Ranking antibody Fv variants against the ATP synthase epsilon chain

The surface this Fv covers on the Mycoplasmatota ATP synthase epsilon chain lies toward the C-terminus, where a polar, acidic loop connects helical stretches with exposed leucine and isoleucine side chains. Nothing here has been assayed: the structures and all effects on binding are model predictions.

Target: MKNNSPTIHLFISTLEGVFFEKDVRSVSLRTVSGGQITFLPEHAPFMSNIEVGKLWINQPNDPDYKLCAIGGGLVYVDSKQIKIITDDIVDCNDIDLQRALKQRDKALSALRTSTHEDNTNIEIQLRKAISKIDIFQNH

Starting Fv: VH: QVQLVQSGAEVKKPGASVKVSCKASGYSSGLQNYHWVRQAPGQGLEWMGKIYFNYGVIKYAPRLQDRVTMTRDTSTSTVYMELSSLRSEDTAVYYCARLESDLSSYWGQGTTVTVSS VL: DVVMTQSPLSLPVTLGQPASISCKSSQSLLTDDGRTALSWFQQRPGQSPRRLIYWLSNRASGVPDRFSGSGSGTDFTLKISRVEAEDVGVYYCMQDVQFPLTFGQGTRLEIK

H: and L: mark the binder's heavy and light chains, and unprefixed residues belong to the target. Numbering is sequential along each chain, not an antibody scheme.

In the starting model, CDR-H2 lies against the helices. H:Y52 touches L111 and E123 and hydrogen-bonds to N119, H:Y55 rests on L126 and I130, and H:V57 meets L111 and R112. CDR-L3 runs along the target loop, where E117 forms a salt bridge with H:K50. Each mutant is built on and compared with the baseline, meaning the best design so far.

H:N33->D + H:Y52->F is inferior by the score. The complex cannot be modelled confidently, so only the old contacts offer clues. Phenylalanine lacks the hydroxyl for bonding to N119, and aspartate puts a negative charge where H:N33 grazes the acidic E123. Either could be responsible.

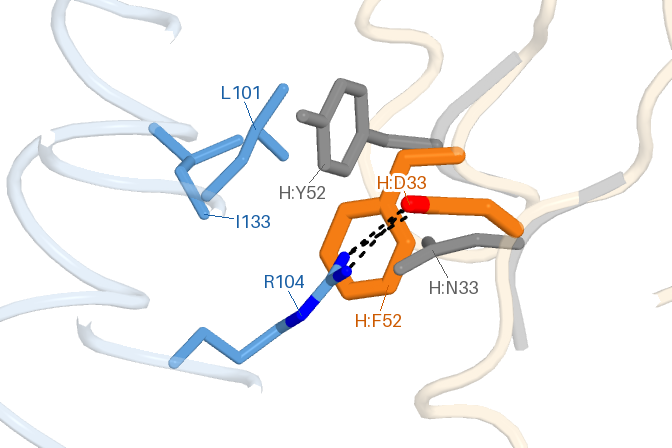
H:N33->D + H:Y52->F with target L101, R104 and I133, showing old side chains in gray, new ones in orange and target residues in blue. In every panel, a dashed line is a polar contact in that particular model; some don't hold up in repeat predictions, and the text doesn't count them.

H:Y55->L is predicted to diminish binding. No reliable placement emerges. Leucine is hydrophobic enough for L126 and I130, but may lack the reach and broad face of the tyrosine ring.

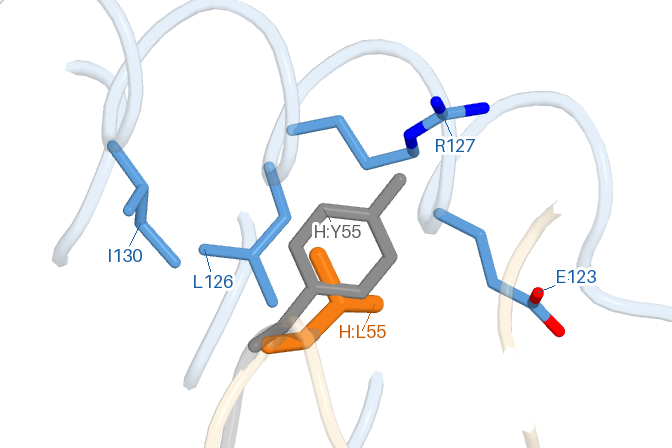
H:Y55->L with target E123, L126, R127 and I130.

With H:Y52->W + H:Y55->F, the modelled interaction gets weaker. Both positions stay aromatic, yet the binding geometry becomes uncertain. Tryptophan may fit poorly between L111 and E123, or the missing hydroxyls may matter, and the pair cannot separate these explanations.

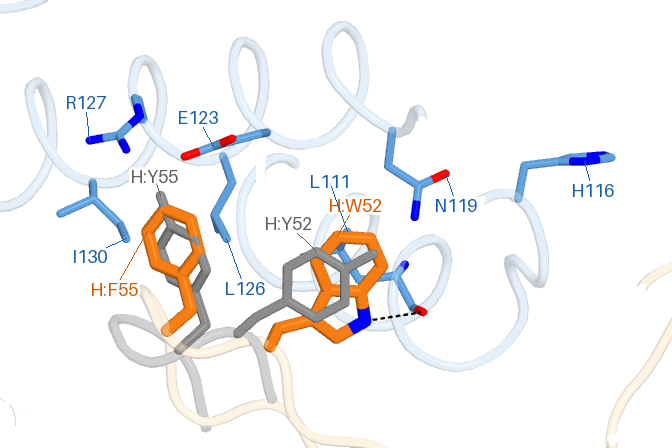
H:Y52->W + H:Y55->F with target residues including L111, N119, E123, L126 and I130.

H:V57->K + L:D96->H gives a predicted loss. Lysine brings a positive charge to a site beside L111 and R112, while histidine replaces an acid lying against E117. Without a trustworthy structure, this mutant alone cannot assign the loss to either.

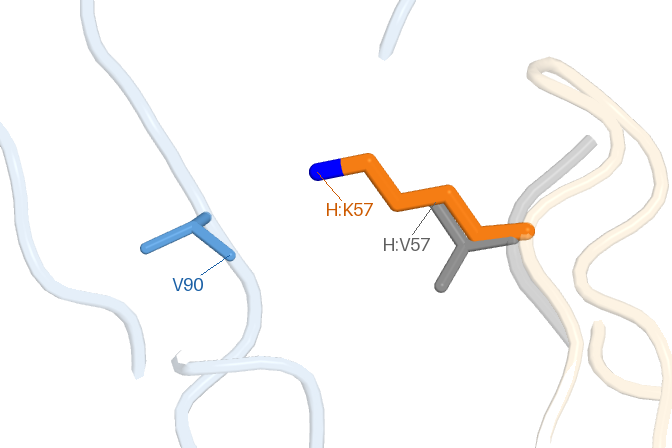
H:V57->K with target V90.

H:V57->Y is inferior by the score. The compact valine sits against L111 and R112, and a tyrosine ring plausibly needs more room than that spot offers, although the model is too uncertain to show a clash.

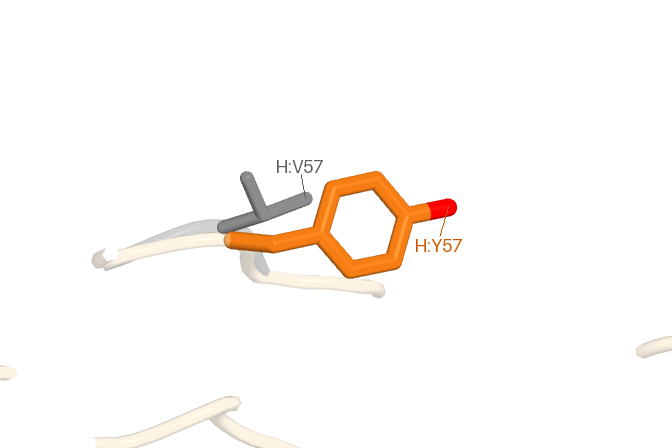
H:V57->Y, with no target residue near enough to draw.

For H:Y55->D, the result is a predicted loss. The new contacts are unresolved, but a short, charged side chain is a poor partner for L126 and I130. Together with the leucine mutant, this suggests that the patch prefers a large ring.

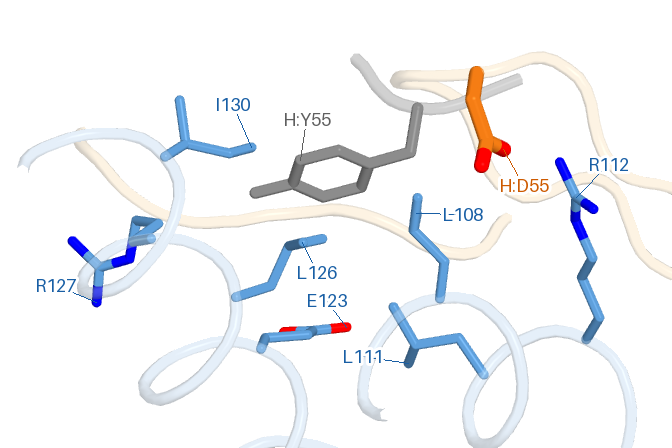
H:Y55->D with target residues including E123, L126, R127 and I130.

L:D96->H alone is predicted to boost binding and becomes the baseline. The aspartate sits close to E117, acid against acid, whereas histidine probably relieves that repulsion and makes a backbone hydrogen bond to T115. The Fv also shifts. H:K50 gives up its E117 salt bridge and takes over from H:K59 in bonding to the L111 backbone, H:Y52 switches its hydrogen bond from N119 to E123, and H:Y55 settles against E123. In hindsight, H:V57->K is the likely liability in the earlier pair.

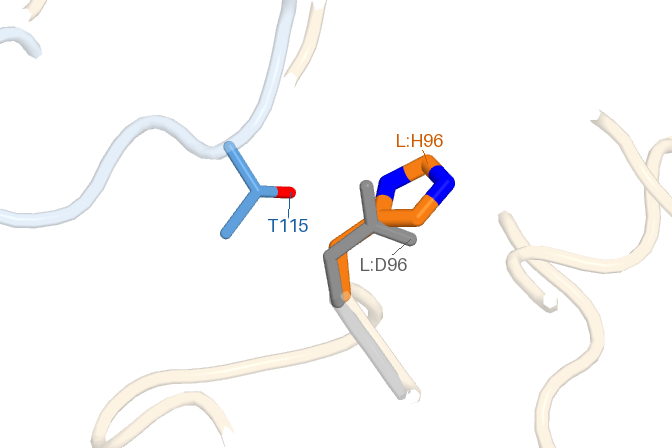
L:D96->H with target T115.

On this baseline, H:V57->W is far inferior by the score. No dependable complex results. Lysine, tyrosine and tryptophan are all larger than valine, so limited space beside L111 and R112 is a reasonable inference.

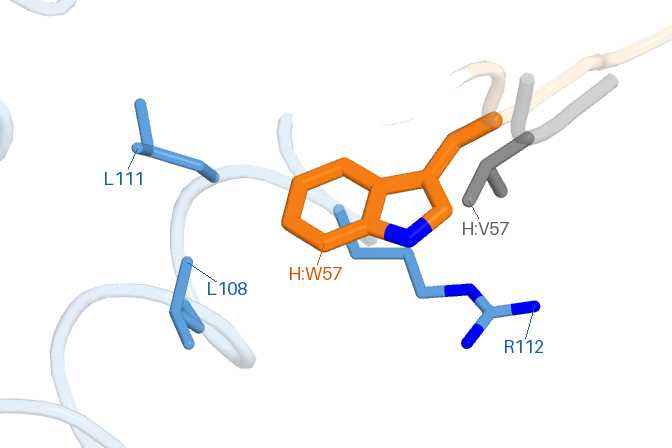
H:V57->W with target L108, L111 and R112.

L:L101->K brings a large predicted loss. The leucine only brushes T115 and the mutant has no clear docking position, so target contacts do not explain the size of the drop. One possibility is that the charge disturbs the Fv's own packing around CDR-L3.

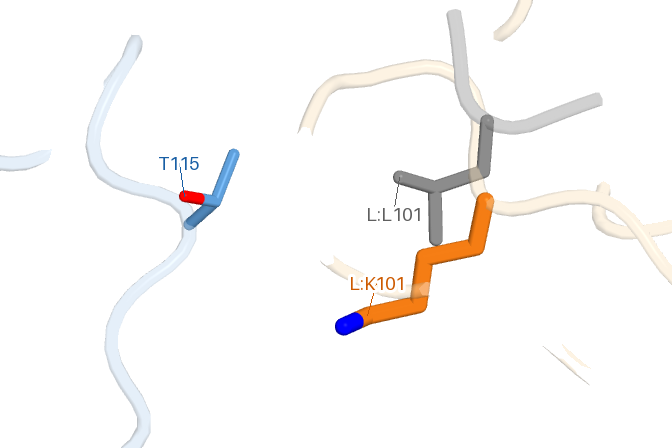
L:L101->K with target T115.

With H:G30->R + H:N33->L, the modelled interaction gets stronger, and both substitutions are carried forward. Where glycine scarcely reaches E123, arginine lies along E123 and R127 and forms a salt bridge with E51, despite the like charge of R127 nearby. Position H:33 stays marginal, exchanging faint contact with H116 and N119 for faint contact with H116 and E117. Elsewhere, H:Y52 returns its hydrogen bond to N119, H:Y55 bonds to E123, and H:K50 adds a bond to the S114 backbone. The arginine has the more visible role, but neither substitution is tested alone.

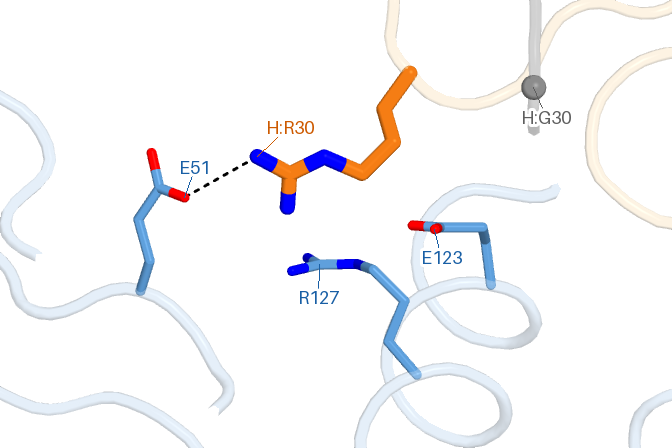
H:G30->R with target E51, E123 and R127.

H:L99->T is superior by the score and joins the baseline. This CDR-H3 leucine hardly meets E117, while threonine sits against it and donates a hydrogen bond. A small hydroxyl-bearing side chain suits a carboxylate and may let its neighbours approach: H:H35 now bonds to E117, H:L103 contacts it, and L:W55 bonds to D118.

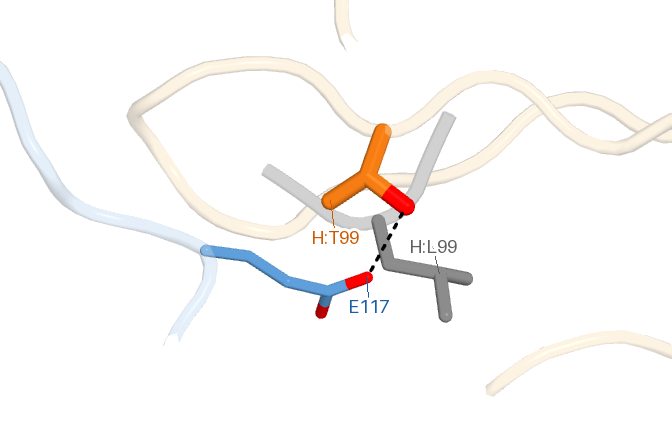
H:L99->T with target E117.

H:R30->Q + H:Y52->Q is predicted to diminish binding sharply. Neither glutamine holds a stable contact, so the arginine's bridge to E51 disappears along with the tyrosine's contacts to L111 and N119. The hydrogen bonds from H:H35 to E117 and from H:Y55 to E123 also go. Polarity alone seems insufficient, though each substitution's share is unknown.

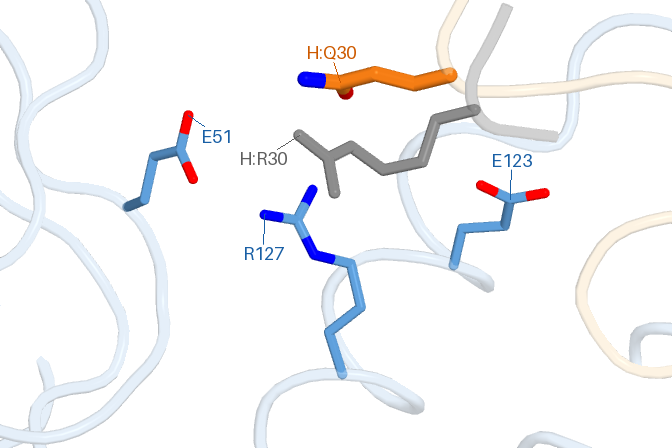
H:R30->Q with target E51, E123 and R127.

H:L33->Y makes the modelled interaction much weaker. In the baseline, the leucine now rests against E117. Tyrosine instead contacts and hydrogen-bonds to N119, and L:H96 gains a bond to the T115 backbone. However, H:R30 loses E51 and R127, and H:L31 loses N119. The bigger ring appears to displace CDR-H1, costing more than the new bonds return.

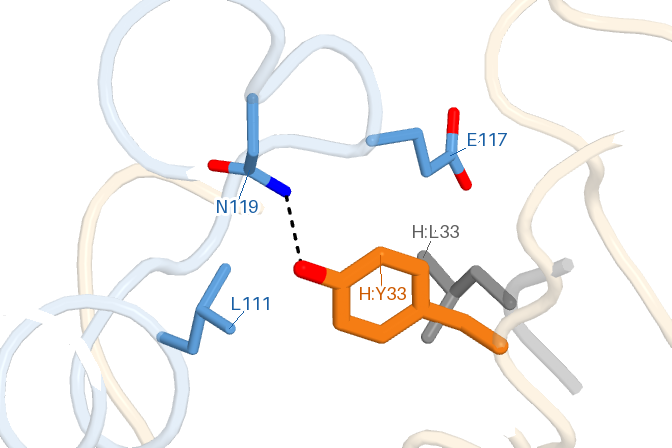
H:L33->Y with target L111, E117 and N119.

H:K50->E produces a large predicted loss. The lysine lies against R112 and donates hydrogen bonds to the backbone of L111, R112 and S114. The mutant's geometry is uncertain, but glutamate cannot donate to those carbonyls and would add negative charge near an acidic loop.

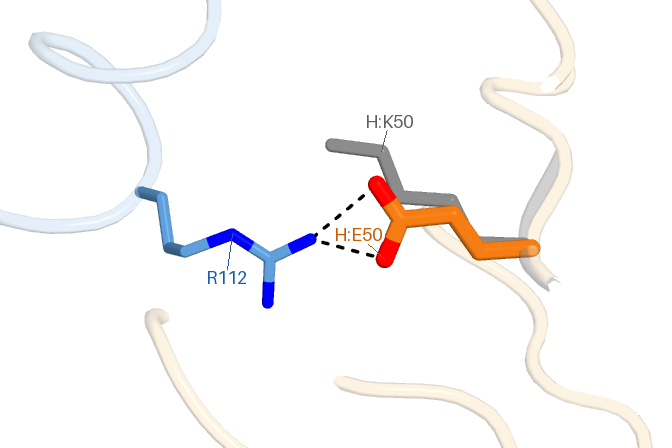
H:K50->E with target R112.

The best design overall is H:G30->R + H:N33->L + H:L99->T + L:D96->H. It is far superior to the start by the score, and its interface is predicted with moderate confidence.

Final Fv: VH: QVQLVQSGAEVKKPGASVKVSCKASGYSSRLQLYHWVRQAPGQGLEWMGKIYFNYGVIKYAPRLQDRVTMTRDTSTSTVYMELSSLRSEDTAVYYCARTESDLSSYWGQGTTVTVSS VL: DVVMTQSPLSLPVTLGQPASISCKSSQSLLTDDGRTALSWFQQRPGQSPRRLIYWLSNRASGVPDRFSGSGSGTDFTLKISRVEAEDVGVYYCMQHVQFPLTFGQGTRLEIK

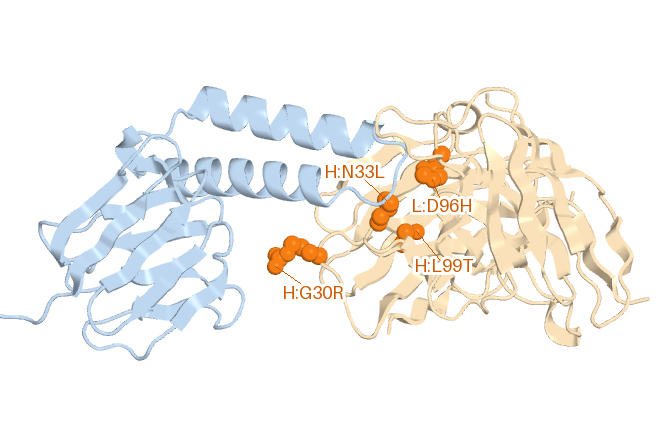
The final complex, with the target in pale blue, the binder in pale orange and side chains that differ from the start as orange spheres.

Around the acidic loop, the predictions favor hydrogen-bond donors and positive charge. H:T99, H:H35 and L:R51 engage E117, L:R35 and L:W55 engage D118, and L:H96 and L:F99 cover the stretch from T113 to H116. On the helices, they favor tyrosines at H:52 and H:55, which combine packing with hydrogen bonding, a compact valine at H:57, and lysine at H:50 for the backbone carbonyls. In CDR-H1, they favor arginine at H:30, reaching E51, together with leucine at H:33.

The choices to avoid, on the same predictions, are acids at L:96, H:50 or H:55, bulky rings at H:33 or H:57, loss of the ring at H:55, and lysine at L:101.